# Designing a minibinder for a Uup C-terminal domain protein

A helical surface that mixes carboxylates with hydrocarbon and aromatic side chains poses a problem of placement. Opposite charges attract a partner without necessarily fixing its position, while close nonpolar contact can mean stripping water from polar groups. The surface here belongs to an ABC transporter Uup C-terminal domain-containing protein from metagenomes, and the sequence may represent just one domain. All structures and effects described are computed, and none comes from experiment.

Target sequence: MEDLNELQKSIPSGGSATSTIADSQGVVSDNKLSYEAQKELNKKIKKMEKQVADCEKAIEELESAIAIVETKMGTVEGASDMSLYEQHQKLKMQLDRTVEEWEQSSIELDEIKTNG

The starting design, a lysine-rich minibinder of 73 residues: KKKQKKKKKKKNKSKRKRLKQRMSQQKKRQANLAKIIKKKLKLAAAKGGPAKEILEFPKEYFRELKEDMRKKD

This is the structural model for those sequences.
Amino acid sequence: MEDLNELQKSIPSGGSATSTIADSQGVVSDNKLSYEAQKELNKKIKKMEKQVADCEKAIEELESAIAIVETKMGTVEGASDMSLYEQHQKLKMQLDRTVEEWEQSSIELDEIKTNG
Amino acid sequence: KKKQKKKKKKKNKSKRKRLKQRMSQQKKRQANLAKIIKKKLKLAAAKGGPAKEILEFPKEYFRELKEDMRKKD
Repeated sequence: MEDLNELQKSIPSGGSATSTIADSQGVVSDNKLSYEAQKELNKKIKKMEKQVADCEKAIEELESAIAIVETKMGTVEGASDMSLYEQHQKLKMQLDRTVEEWEQSSIELDEIKTNG
Repeated sequence: KKKQKKKKKKKNKSKRKRLKQRMSQQKKRQANLAKIIKKKLKLAAAKGGPAKEILEFPKEYFRELKEDMRKKD
């Protein structure tokens, strides 16, 4: 039950930078940058990492489905079953598309981390 | 902090490499499957089996797979 939308549980420190002497200032060489901007960047990175992980999971699921279809295609009954070839083609196309999405997302994630 | 960014970037490059390897192995398995299907259909046809149309569809479908294997670099 997370209806609170706890936006501000960690905000107090971000809003007023009047903190102790040895604050986490060693965190960033440029305190001019808003602590909020760094926090937003970290959230974006986490979101992108999840998106990449989701693509990886989808790829594994498609690989498993393709393997099942390929096993059936290798039987005597399956070798002449045209619906298996159609299903194999469909799964292969979906896998190729998901791999492209994974690659694009992974590259974008690397760029965000390098530019951070 | 710099060290952590470098470590994650290296991890992602390794994941991309392993996935490419896995996809290449999958295409190799698909090419082997094509050989198995062709053999089974020839045996069925030799016993007075189904028409040649059944043999033509698998040949055309798997021709594309063989070309993908050759371009794998």

This design cannot be placed on the target with confidence. Each round makes replacements in the binder and is compared with the incumbent, the best design up to that point.

## The N-terminal loop and both ends of helix 1

Round 1 tries K5T/K8Q/L41D/D68F, and predicted binding is weaker. The replacements remove positive charge from the N-terminal loop, put an acid in helix 1 and add a ring to helix 2. Neither version has a reliable pose, so contacts cannot explain the difference. The starting design remains the incumbent.

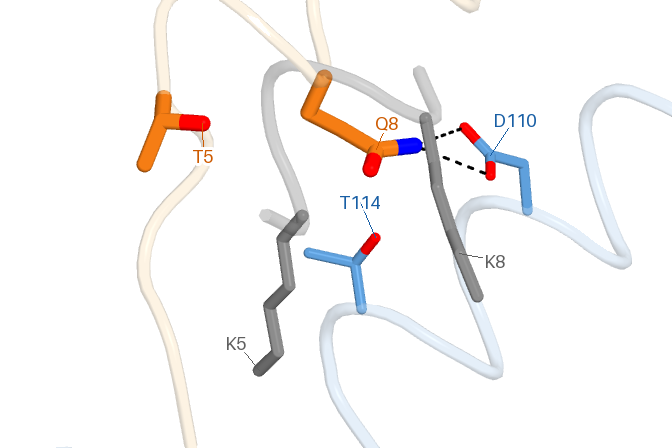
K8Q and K5T near target D110 and T114, with the old binder laid onto the new pose, old side chains in gray, new ones in orange and target residues in blue. The close-ups each come from a single predicted structure, whose polar contacts are dashed; the text follows the consensus of the predictions, so the two can differ.

Round 2 makes K40N, in helix 1. Predicted affinity rises, and the replacement is kept. A credible pose now emerges, with binder N40 hydrogen-bonding to the backbone of target G74 and resting against target V76. Glycine leaves its backbone accessible, and a short amide probably fits there more precisely than a long, flexible lysine.

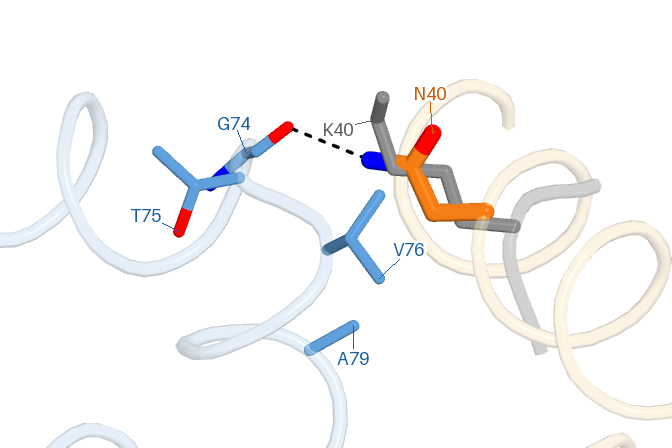
K40N with target G74, T75, V76 and A79.

In round 3, K7W/N12L is predicted to be beneficial and joins the incumbent. Early in helix 1, binder N12 only grazes target S106 and D110, whereas leucine lies against both and reaches target L109. Binder position 7, in the loop, has no consistent contact before or after, although binder K5 gains a hydrogen bond to the backbone of target K113. The leucine's added nonpolar contact is a plausible cause, but it is not tested alone.

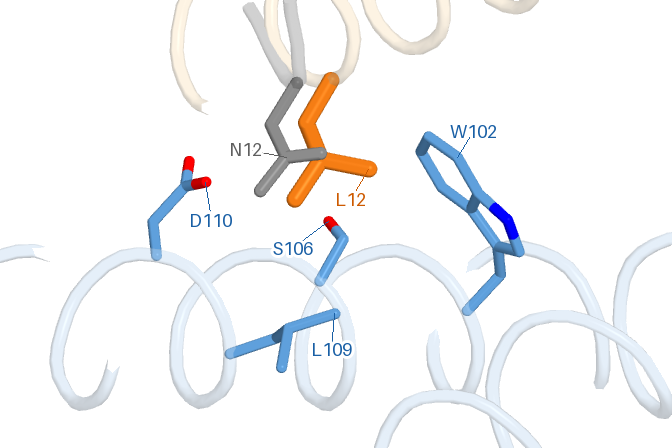
N12L with target W102, S106, L109 and D110.

With K9S/R16F in round 4, predicted binding is stronger, and both are carried forward. Binder R16 in helix 1 touches target W102, hydrogen-bonds to target S106 and forms a salt bridge with target D110. Phenylalanine gives up those polar links and sits against target W102 and E103. In the loop, binder S9 makes a backbone hydrogen bond to target D110, which the lysine hardly reaches, and binder W7 settles against target S106 and I107. Together, an aromatic contact and a repositioned loop appear to outweigh the salt bridge.

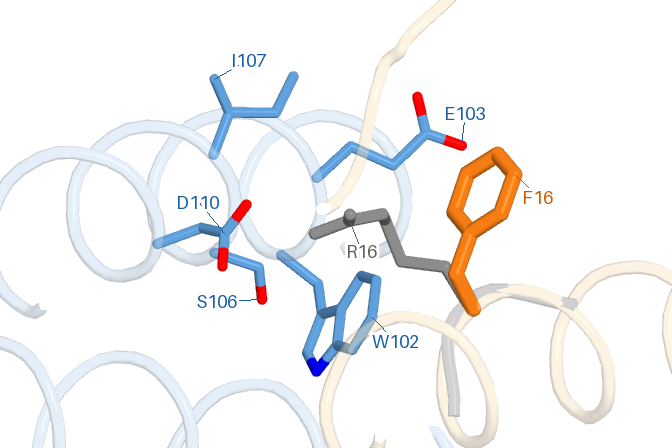
R16F with target W102, E103, S106, I107 and D110.

## Helix 2 and the middle of helix 1

Round 5 tests F62Q in helix 2, which is predicted to be neutral and is not retained. Binder F62 leans on target H88, while glutamine finds no lasting partner. Neighbouring binder Y61 also loses hydrogen bonds to the target backbone. These contacts seem to contribute little on balance.

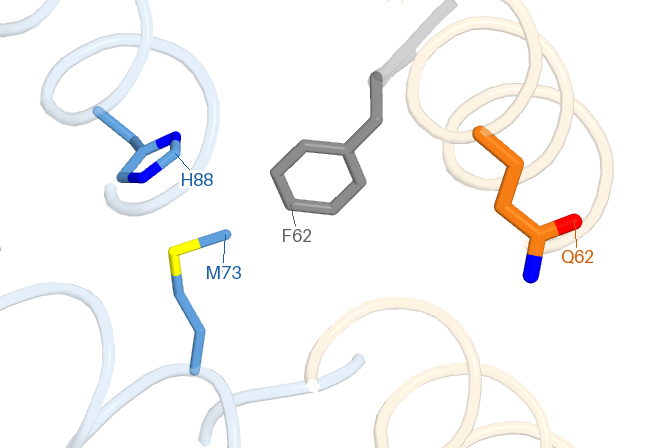
F62Q with target M73 and H88.

K8L/Q26M, in round 6, leaves predicted affinity about the same, and the incumbent stays. In helix 1, methionine fills in against target E63, I66, K92 and L95, which binder Q26 only brushes. In the loop, binder position 8 loses its backbone hydrogen bond to target D110 and its contact with target T114, and binder W7 leaves target S106 and I107. Gains and losses may cancel, or both may be minor.

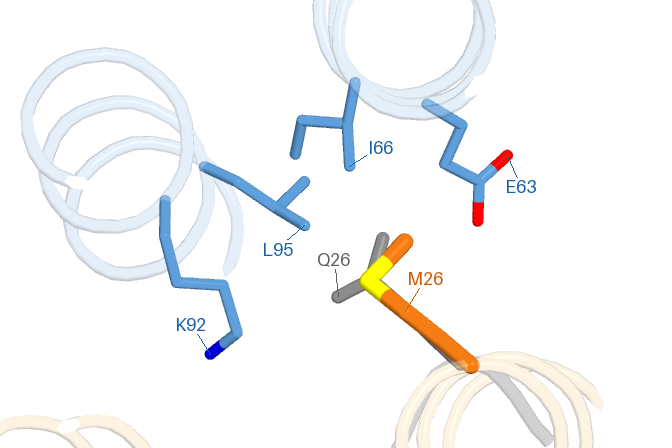
Q26M with target E63, I66, K92 and L95.

Round 7 brings L65I, in helix 2. Predicted binding is essentially unchanged, so leucine stays. Binder L65 meets target Q89 and K92, but isoleucine, which branches closer to the backbone, keeps neither contact. Touching these flexible polar side chains is apparently worth little at this position.

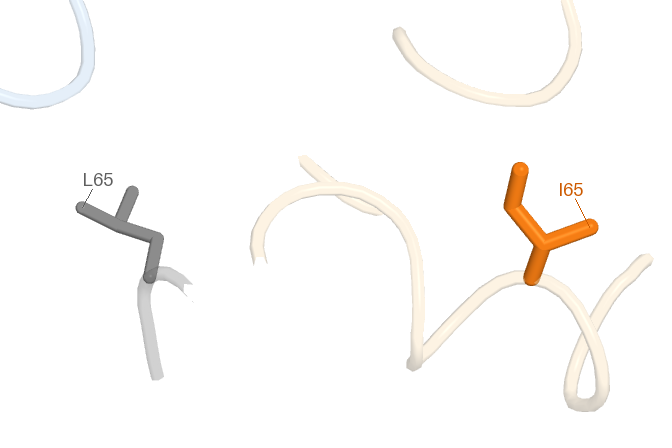
L65I, with the old binder laid onto the new pose and no target residue near enough to be drawn.

Round 8 combines K6Y/L19F/R22Y/N40I. Predicted affinity falls sharply, and the set is discarded. No reliable pose survives. In the incumbent, binder K6 skims target D110, binder L19 fits against target I59, V99 and W102, binder R22 pairs with target E63, and binder N40 bonds to the backbone of target G74. Isoleucine's side chain cannot make that bond, tyrosine cannot form the salt bridge, and phenylalanine may crowd the leucine's site. Any of these could contribute.

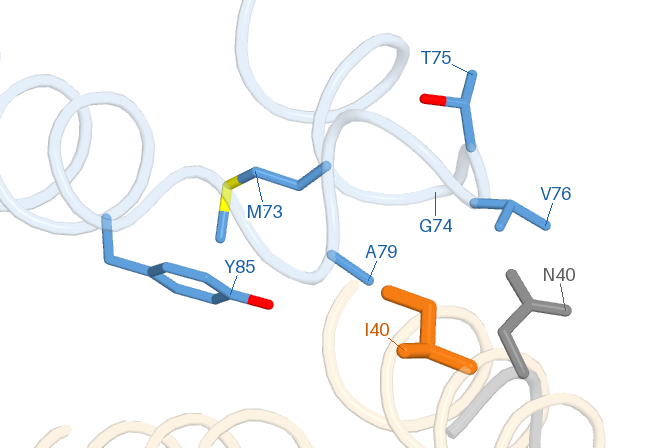
N40I with target M73, G74, T75, V76, A79 and Y85.

In round 9, L33F/I37L is predicted to be deleterious and is dropped. Both helix 1 positions keep their partners: target E70 and M73 for binder position 33, and target M73, A79 and Y85 for binder position 37. Farther along, however, binder I36 and N40 lose their hold on target G74, and N40 also leaves target V76. The bulkier ring may push this stretch of helix out of place, though the two replacements are not separated here.

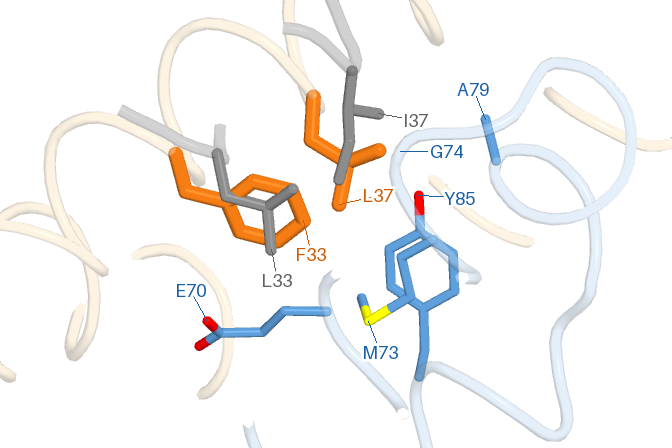
I37L and L33F with target E70, M73, G74, A79 and Y85.

Round 10 tries F62Y, with no appreciable change in predicted binding, and the incumbent is kept. Tyrosine loses the contact with target H88, and binder Y61 disengages from target Q89. Since glutamine is tolerated too, binder position 62 does not seem to depend on that histidine contact.

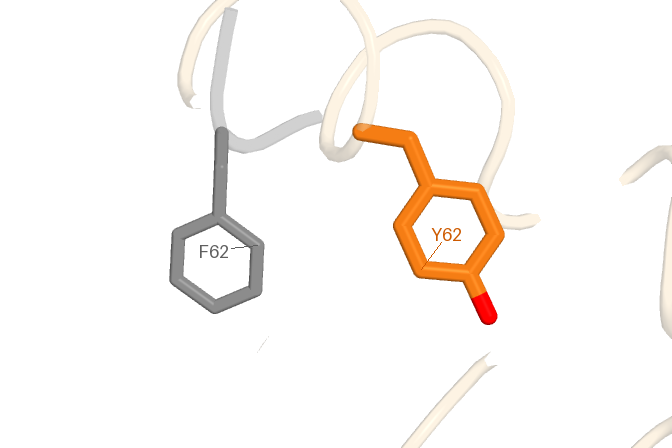
F62Y, with the old binder laid onto the new pose and no target residue within drawing range.

For L33E/D68E in round 11, predicted binding is far weaker, and neither is adopted. The model no longer places the binder reliably. Binder L33 lies on target E70 and M73, so glutamate would face both a like charge and a nonpolar side chain. This seems a likelier cause than lengthening binder D68 in helix 2, which has only glancing contact with target Q89, but the round cannot assign the loss.

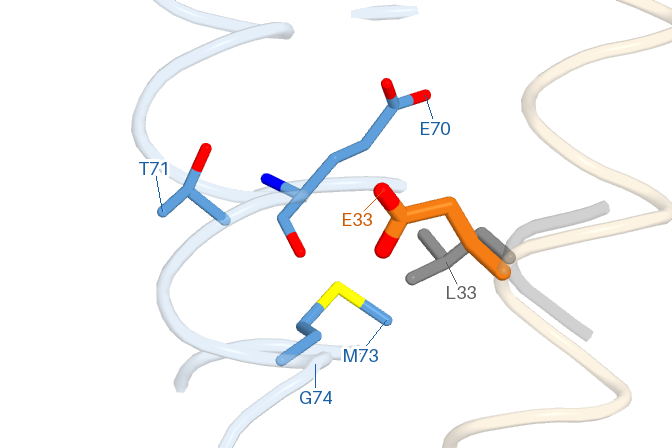
L33E with target E70, T71, M73 and G74.

Round 12 puts M23F/R29E into helix 1. Predicted affinity falls, so the incumbent stands. Binder M23 spans target E63 and L95, while phenylalanine shifts to target L95 and V99, and binder L19 loses target I59. Binder R29 just reaches target E70, and glutamate makes no stable contact. A rigid ring may disturb the neighbouring fit, and the charge reversal may be unfavourable near an acid.

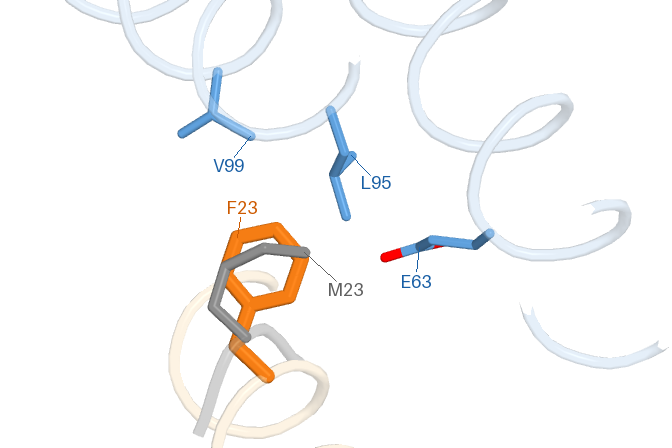
M23F with target E63, L95 and V99.

## Around target V76 and Y85, and the W102 patch

A44L/P58A, in round 13, is predicted to be beneficial and forms the new incumbent. Binder A44 in helix 1 has no regular partner, but leucine reaches target V76. In helix 2, alanine rests on target Y85, which binder P58 scarcely meets. Some other contacts go, including that of binder I37 with target A79. The new nonpolar contacts may explain the gain, as may removing a helix-straining proline.

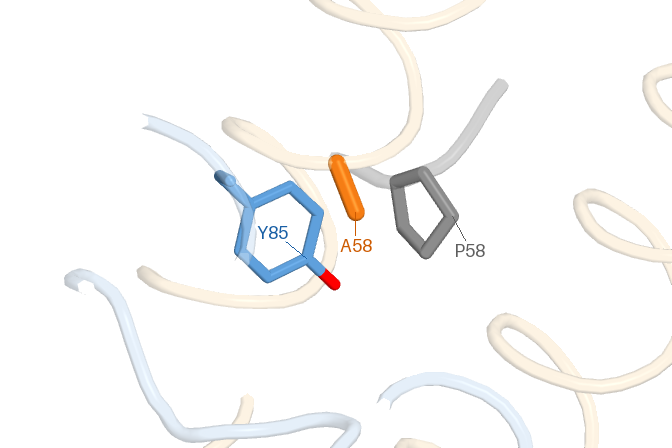
P58A with target Y85.

Round 14 makes L19M. Predicted affinity holds level, and leucine is retained. Both residues lie against target I59 and W102, while nearby contacts are reshuffled. This helix 1 position appears to accept either of these similarly sized nonpolar side chains.

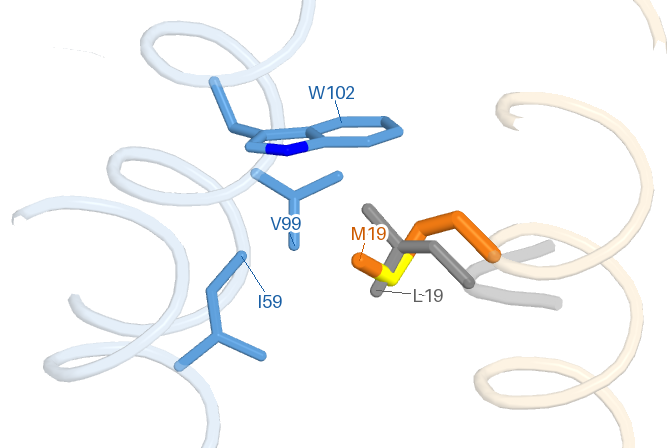
L19M with target I59, V99 and W102.

In round 15, I54F in helix 2 is predicted to be neutral, leaving the incumbent as it is. Binder I54 touches target S80, and phenylalanine extends to target M82 and Y85 as well. The contacts do not explain why this broader coverage brings no gain.

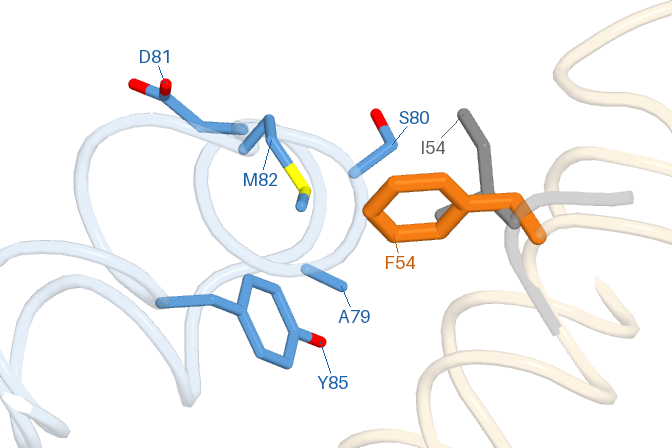
I54F with target A79, S80, D81, M82 and Y85.

Round 16 introduces K2D/L12A/K15N/F16W. Predicted binding is much as before, and the set is not kept. Binder position 2 stays clear of the target. Alanine at binder position 12 loses target L109, and asparagine at position 15 gives up a salt bridge with target E56 while still touching target W102. Binder W16 keeps the contacts with target W102 and E103 and adds a hydrogen bond to E103, which might offset those losses.

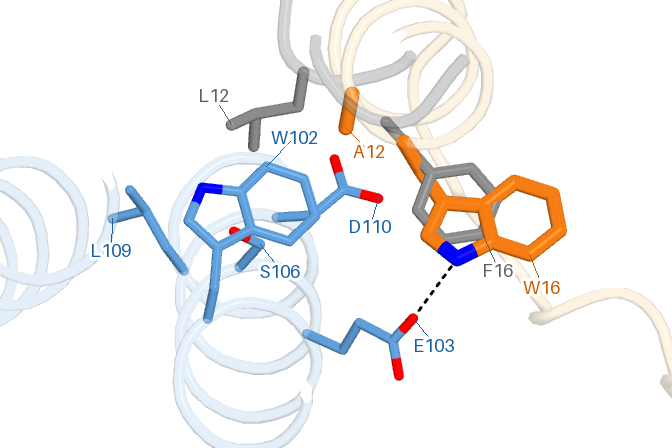
F16W and L12A with target W102, E103, S106, L109 and D110.

Round 17 tests K8M/I36N/I37L/I54F. Predicted affinity rises, and all are carried forward. Binder I36 simply touches target G74, whereas asparagine hydrogen-bonds to its backbone. Binder L37 adds target A79 to the isoleucine's contacts with target M73 and Y85, and binder F54 again covers target S80, M82 and Y85. Binder M8 loses the lysine's backbone bond to target D110, while binder S9 gains a further bond to that acid.

I54F alone is neutral in the predictions, and I37L belongs to the deleterious pair of round 9, where it accompanies L33F. The new amide is therefore an appealing explanation, but the gain can be credited only to the combination.

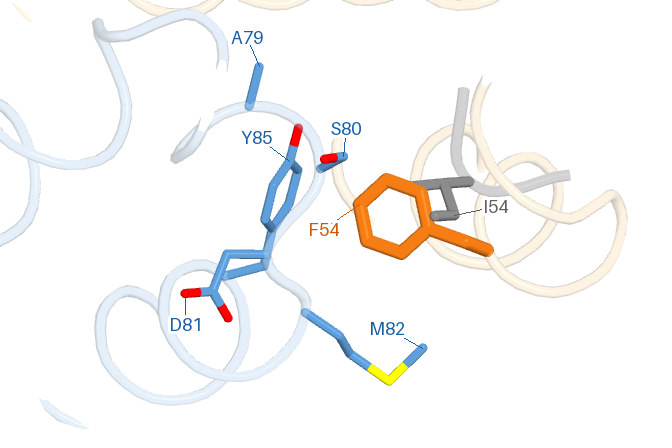
I54F with target A79, S80, D81, M82 and Y85, the old binder laid onto the new pose.

## The assembled interface

The round 17 design is the best overall, with a confidently modelled interface and far stronger predicted binding than the start.

Its sequence: KKKQKKWMSKKLKSKFKRLKQRMSQQKKRQANLAKNLKKNLKLLAAKGGPAKEFLEFAKEYFRELKEDMRKKD

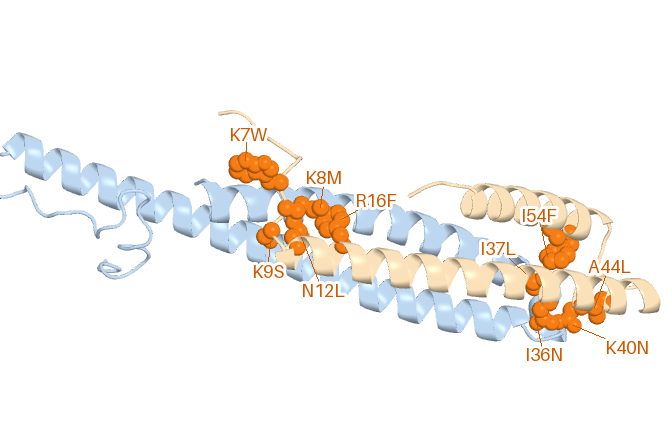
The whole final complex, with the target in pale blue, the binder in pale orange and side chains that differ from the start as orange spheres.

The predictions favor a long helix 1 with short amides facing the backbone of target G74. Asparagine at binder position 40 has the clearest support, since it improves predicted binding on its own, and N36 bonds to the same glycine. Around them, the favored design places aliphatic side chains: binder L33 and L37 on target M73, and binder L44 on target V76.

Toward the other end of that helix, the models favor nonpolar cover for target W102 and its neighbours, with an aromatic residue at binder position 16 and leucine or methionine at 19. Binder L12 meets target I107, and binder M23 meets target L95. Polar partners serve the target's acids: binder S9 with D110, K15 with E56, K20 with E103, R22 with E63 and Q30 with E70. In helix 2, binder F54, F57 and Y61 surround target Y85, while positions 62 and 65 tolerate the replacements tried. Most of these contacts are not tested individually.

The predictions disfavor combinations that put an acid at binder position 33, add rings at 19, 23 or 33, or remove the amide at 40 and the arginine at 22. These cautions all come from grouped replacements. Extra contact alone does not ensure stronger predicted binding, and added bulk appears most costly where it displaces neighbours that already fit.